# Editing a minibinder against a GNAT family acetyltransferase

A valine projects from a helix of the target, a GNAT family acetyltransferase from the Terrabacteria group. With a nearby isoleucine, it forms a hydrophobic patch bordered by serines and asparagines.

Target sequence: MNNIRLLNQNDLDSYIELMKFGHHNYEWDRYYLENVSIDRLKTILSNHTDYWNIFGAFEDDELVATCTLKQMNYVGKCHKAILENNFVKNNDEIVNRELINHIIQYAKEQNIETLMIAIASNNISAKVFFSSIGFENLAFEKNASKIGNEYFDENWLIYSTTESSD

Starting 80-residue minibinder: SKNRSPAEQRQFERLVRLIFGGARRYFEEHDVPPDIARDVLDALAENAEAIVDVLAEAGDPAEALELLLEQEVADFELRR

In silico complex, binder last:
């Protein structure tokens, strides 16, 4: 089992390196990597106990997978969260499954009832991966992201932390 | 879920046949190395329910399957 924890400021360089060589869920993730503010990342990594928490999985002290849990911080929506920026070295599904299950357990402990993720419509393997964990199709979003003059569609998947399988 | 109506069970079985038939054609057409093809088939079998769920929601299941196969082959080649 890999070591999984919240990232902090000392993990900044490792996080940036993983983003360069990790698996991307869709074209927006790659665009984000090219345009992200280092100062903003430092702020997020300093405030991992707020509504914006970056998790990492480590193998022999190397950061090999990351995913951000972003709780919706608006009146009437605090029971919901979005998963973003899931970067996985070599698309290691074993490590990523451990990471996502850890985040699901953390979400349950924080009374987060609903997890959502947007996945590029052409990233079938990512949709299969999250479906295999128990995420279900929620909605199709046409032209969900715009990179340059090119538009990309996304599918929203949803997971209930409170629903039992019986 | 394993609790399917008869219509859902028929769709499930149809999509499973599409998956493995499509995979064999893909491996042959693209000369996928036998060890990679075996690894992909094992992954398809292990994740068959999730793949069926994704394909059932696709506008073009055959196209979605081809994208999946391309992505899985690339992933296993990367891990070699």
């Amino acid at each position: 089992m890999n070591n999984i924890r919240l990232l902090n400021q000392n993990d900044l360089d490792s996080y940036i390196e993983l983003m360069k060589f990790g698996h991307h869920n869709y074209e927006w993730d790659r665009y984000y990597l090219e345009n992200v503010s280092i100062d903003r990342l430092k702020t997020i990594l300093s405030n991992h106990t707020d509504y914006w928490n970056i998790f990492g999985a480590f193998e022999d002290d190397e950061l090999v997978a990351t995913c951000t849990l972003k709780q919706m911080n608006y009146v009437g929506k605090c029971h919901k969260a979005i998963l973003e920026n899931n970067f996985v070295k070599n698309n290691d599904e074993i490590v990523n499954r451990e990471l996502i299950n850890h985040i699901i357990q953390y979400a349950k402990e924080q009374n987060i009832e609903t997890l959502m993720i947007a996945i590029a419509s052409n990233n079938i393997s990512a949709k299969v991966f999250f479906s295999s964990i128990g995420f279900e199709n929620l909605a199709f979003e046409k032209n969900a992201s715009k990179i340059g003059n090119e538009y990309f569609d996304e599918n929203w998947l949803i997971y209930s932390t409170t629903e039992s399988s019986d | 879920s394993k609790n399917r109506s008869p219509a859902e069970q028929r769709q499930f079985e149809r999509l499973v046949r599409l998956i493995f038939g499509g995979a064999r054609r893909y491996f042959e057409e693209h000369d996928v190395p036998p060890d990679i093809a075996r690894d992909v088939l094992d992954a398809l079998a292990e994740n068959a329910e999730a793949i069926v769920d994704v394909l059932a929601e696709a506008g073009d299941p055959a196209e979605a399957l081809e994208l999946l196969l391309e992505q899985e082959v690339a992933d296993f080649e990367l891990r070699r």

The binder's second and third helices cover this patch, target Val128 and Ile124. Each design edits the template, meaning the best design so far. All structures and binding outcomes here come from computation, and none from measurement.

## Leu68→Asp

Q: Binder Leu68, in helix 3, rests against target Ile124, Ser125 and Val128. What is the expected effect of Leu68→Asp?

A: It is expected to diminish binding greatly, and is dropped. No reliable bound arrangement emerges, probably because burying a charge against hydrophobic side chains is costly.

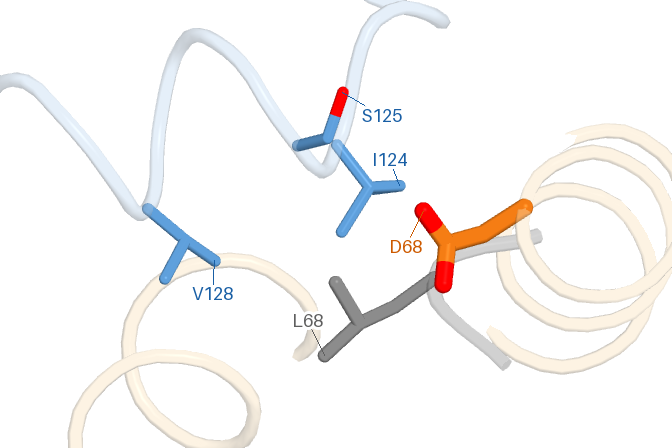
Leu68→Asp beside target Ile124, Ser125 and Val128, with the old side chain gray, the new one orange and target residues blue. The close-ups each come from a single predicted structure, whose polar contacts are dashed; the text counts only contacts that most of the models share.

## Ala48→Arg

Q: Binder Ala48, in helix 2, has no lasting contact with the target. Would Ala48→Arg be worth keeping?

A: Not especially; predicted binding barely changes, and the template stays. Arginine finds no stable partner on the target either.

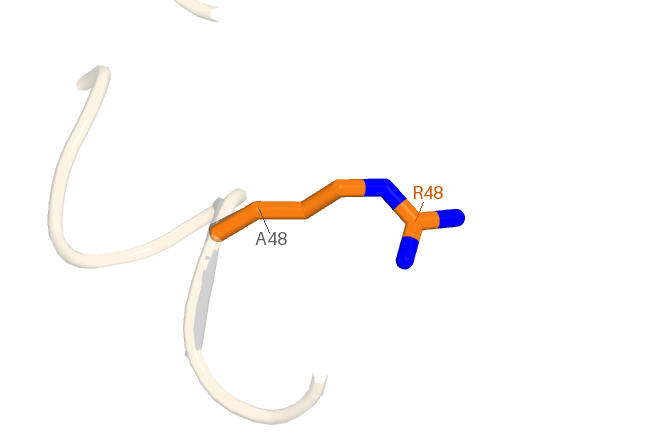
Ala48→Arg, with no target residue near enough to draw.

## Ala50→His

Q: Binder Ala50, in helix 2, sits against target Ser131 and Ser132. Is Ala50→His tolerated?

A: No, much of the predicted affinity is lost, so alanine stays. The binder cannot be placed with confidence, suggesting too little room for a ring.

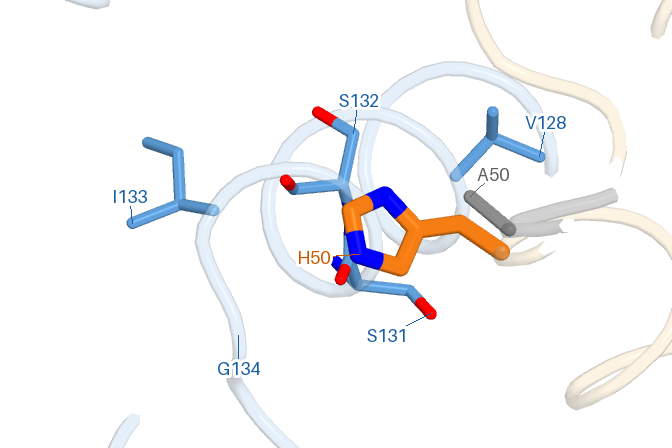
Ala50→His overlaid on the template's pose, near target Val128, Ser131 and Ser132.

## Ile51→Val

Q: Binder Ile51, in helix 2, touches target Val128. Would Ile51→Val tighten or loosen the modelled grip?

A: It is predicted to tighten it, and this design becomes the template. Val51 still meets Val128, although binder Gln71 stops packing against target Ser125. A slightly smaller branched side chain may fit more easily, but the contacts alone do not explain the gain.

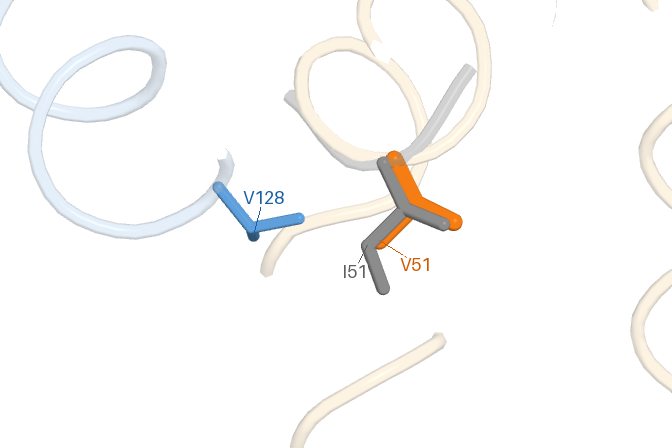
Ile51→Val beside target Val128.

## Ala50→Val + Glu57→Tyr

Q: In binder helix 2, Ala50 meets target Ser131 and Ser132, while Glu57 grazes target Asn137. How does predicted affinity change with Ala50→Val + Glu57→Tyr?

A: Predicted affinity falls sharply, and both edits are discarded. No convincing complex forms. Valine may crowd the serines, though tyrosine could also be responsible.

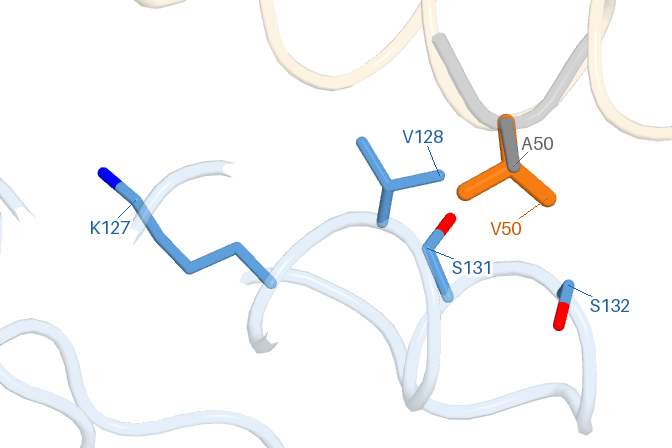
Ala50→Val overlaid on the template's pose, near target Lys127, Val128, Ser131 and Ser132.

## Val51→Ala + Leu67→Arg

Q: Binder Val51 touches target Val128, and Leu67 in helix 3 lies against target Asn122 and Ile124. Does Val51→Ala + Leu67→Arg make the binder stick better?

A: No, computed binding is far worse, and the template stands. The binder's placement becomes uncertain. Alanine offers less hydrophobic surface and arginine brings charge toward Ile124; either could hurt.

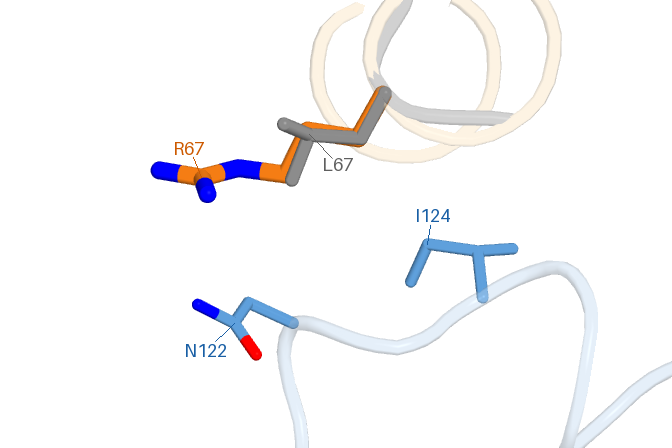
Leu67→Arg overlaid on the template's pose, near target Asn122 and Ile124.

## Ser1→Met + Ala50→Asp

Q: Binder Ser1, in a loop, makes no consistent target contact, while Ala50 faces target Ser131 and Ser132. What should we expect of Ser1→Met + Ala50→Asp?

A: Binding is expected to weaken greatly, so neither is kept. No dependable pose appears. Aspartate, adding size and charge within the interface, is the likelier cause, though it is not tested alone.

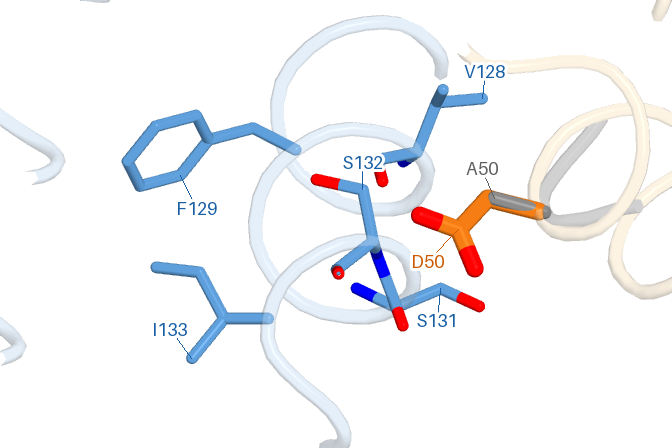
Ala50→Asp overlaid on the template's pose, near target Val128, Ser131 and Ser132.

## Asp75→Asn

Q: Binder Asp75, in helix 3, touches and hydrogen-bonds to target Asn91. Would Asp75→Asn be worth adopting?

A: Yes, predicted binding improves, and the edit joins Val51 in the template. Asn75 retains the Asn91 contacts and adds a hydrogen bond to target Ser125, as does binder Glu72. The neutral amide can both donate and accept hydrogen bonds, which may suit this polar edge better than a carboxylate.

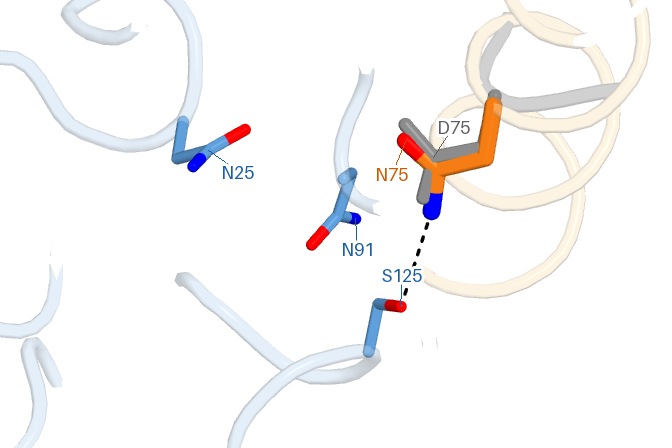
Asp75→Asn beside target Asn25, Asn91 and Ser125.

## Asn47→Arg

Q: Binder Asn47, in helix 2, only brushes target Arg97, Val128 and Ser132. Is Asn47→Arg tolerated?

A: Yes, with predicted affinity about unchanged, though it is not carried forward. Arg47 forms a salt bridge with target Glu93 and leans on Ser132, but also approaches the positive Arg97. Attraction and repulsion may cancel.

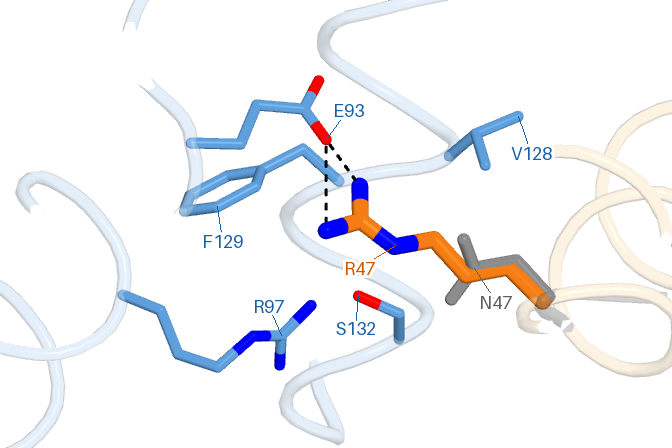
Asn47→Arg beside target Glu93, Arg97, Val128 and Ser132.

## Leu68→Val + Arg79→His

Q: In binder helix 3, Leu68 covers target Ile124, Ser125 and Val128, and Arg79 hydrogen-bonds to the backbone of target Asn91. Would Leu68→Val + Arg79→His tighten or loosen the grip?

A: The modelled grip loosens severely, and the pair is rejected. No clear binding mode remains. Both replacements are shorter and may fail to reach their partners, but their effects cannot be separated.

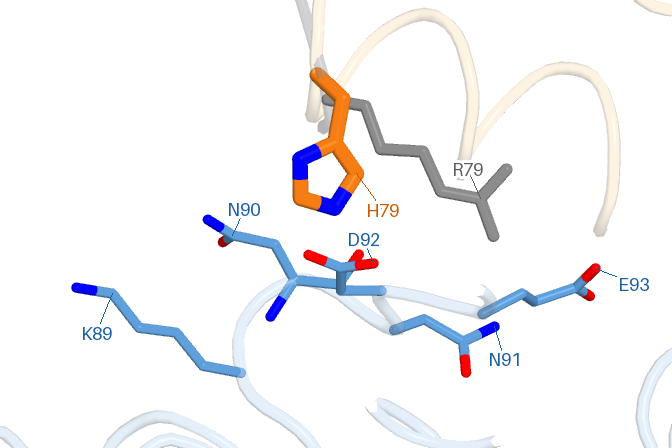
Arg79→His overlaid on the template's pose, near target Asn90, Asn91 and Asp92.

## Ala64→Tyr + Arg79→Tyr

Q: Binder Ala64, in helix 3, nestles against target Ile124, while Arg79 bonds to the target's Asn91 backbone. What happens to predicted affinity with Ala64→Tyr + Arg79→Tyr?

A: Predicted affinity drops steeply, leaving the template unchanged. The complex is poorly defined. A ring at 64 might collide with Ile124, or losing arginine might release the target loop.

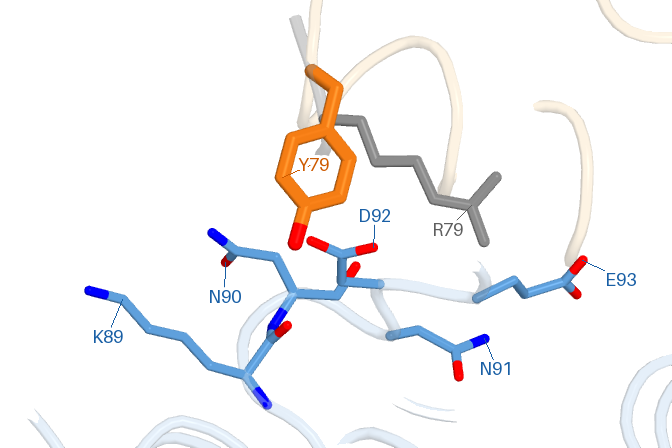
Arg79→Tyr overlaid on the template's pose, near target Asn90, Asn91 and Asp92.

## Ala64→Arg + Gln71→His

Q: In binder helix 3, Ala64 touches target Ile124, and Gln71 hydrogen-bonds to the backbone of target Asn122, Ile124 and Ser125. Does Ala64→Arg + Gln71→His help the binder stick?

A: No, predicted binding is much worse, and both are set aside. No trustworthy pose results. Histidine may be unable to reproduce glutamine's bonds, and arginine may be too bulky at 64.

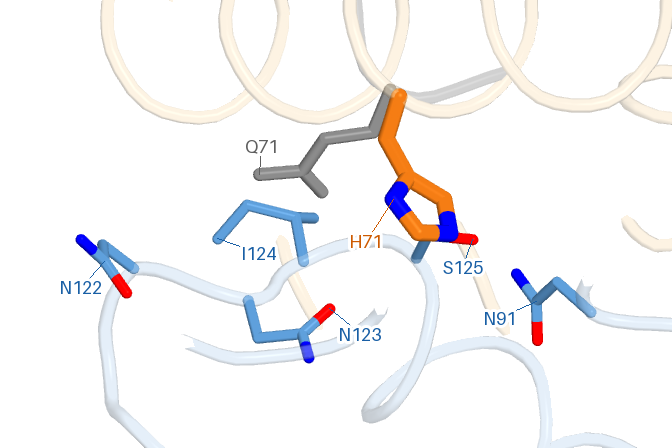
Gln71→His overlaid on the template's pose, near target Asn122, Ile124 and Ser125.

## Ala50→Glu + Val51→Ala

Q: Binder Ala50 adjoins target Ser131 and Ser132, and binder Val51 meets target Val128. What is the expected effect of Ala50→Glu + Val51→Ala?

A: It is expected to diminish binding greatly, so the template holds. The binder adopts a different pose: Glu50 lies against target Ile124 and Ser125, hydrogen-bonding to their backbone and the serine side chain, while Ala51 has no lasting contact. These new bonds apparently cannot make up for the original fit.

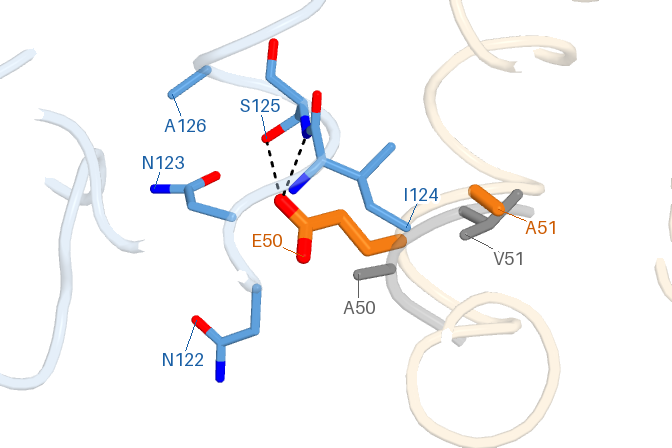
Ala50→Glu + Val51→Ala, with the template overlaid on this design's pose, near target Asn122, Ile124 and Ser125.

## Glu57→Ser

Q: Binder Glu57 makes only glancing contact with target Asn137. Would Glu57→Ser be worth keeping?

A: Not especially; computed binding hardly moves, and glutamate stays. Serine makes no persistent contact, suggesting that this peripheral touch contributes little.

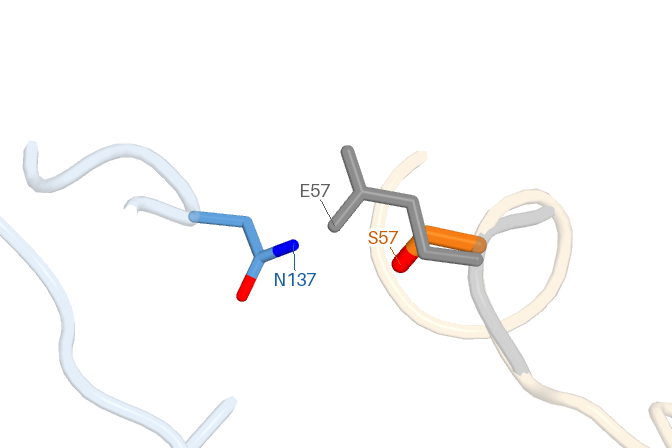
Glu57→Ser beside target Asn137.

## Ala43→Phe + Ala48→Arg

Q: Neither Ala43 nor Ala48, in binder helix 2, consistently touches the target. Is Ala43→Phe + Ala48→Arg tolerated?

A: Yes, and predicted affinity even improves, so both enter the template. Phe43 reaches target Val128, while Arg48 has no stable partner. Target Ser125 gains a hydrogen bond from binder Gln71 and loses the one from Asn75. Since Ala48→Arg alone changes little in the starting design, added hydrophobic cover from phenylalanine is the likelier explanation.

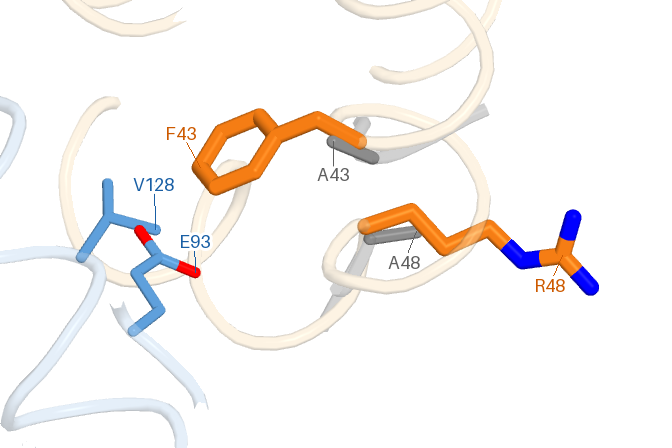
Ala43→Phe + Ala48→Arg, with target Glu93 and Val128.

## What the target wants

The best design carries Ala43→Phe + Ala48→Arg + Ile51→Val + Asp75→Asn. It is predicted to bind far better than the start, with a confidently modelled interface.

Final sequence: SKNRSPAEQRQFERLVRLIFGGARRYFEEHDVPPDIARDVLDFLAENREAVVDVLAEAGDPAEALELLLEQEVANFELRR

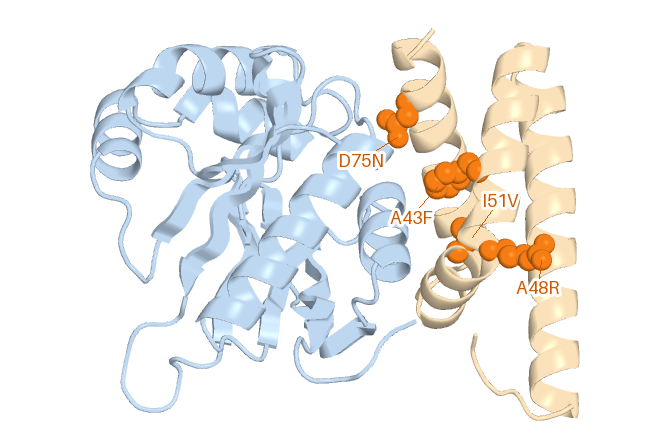
The final complex, with the target pale blue, the binder pale orange and side chains that differ from the start as orange spheres.

The predictions favor hydrophobic cover over target Ile124 and Val128, supplied by binder Phe43, Val51, Val54, Ala64, Leu67 and Leu68. Valine is preferred to isoleucine at 51, and small alanine to histidine at 50, opposite target Ser131 and Ser132.

Around the patch, they favor hydrogen-bonding side chains: binder Gln71 for the backbone of target Asn122, Ile124 and Ser125, Glu72 for target Ser125, neutral Asn75 for target Asn91, and Arg79 for the backbone of target Asn90 and Asn91. The edits tried alone at binder positions 47, 48 and 57 matter little.

The predictions most clearly disfavor aspartate at binder position 68 and extra bulk at 50. Enlarging Ala64, shrinking Val51 or Leu68, and replacing Leu67, Gln71 or Arg79 also look risky, though that evidence comes only from paired edits.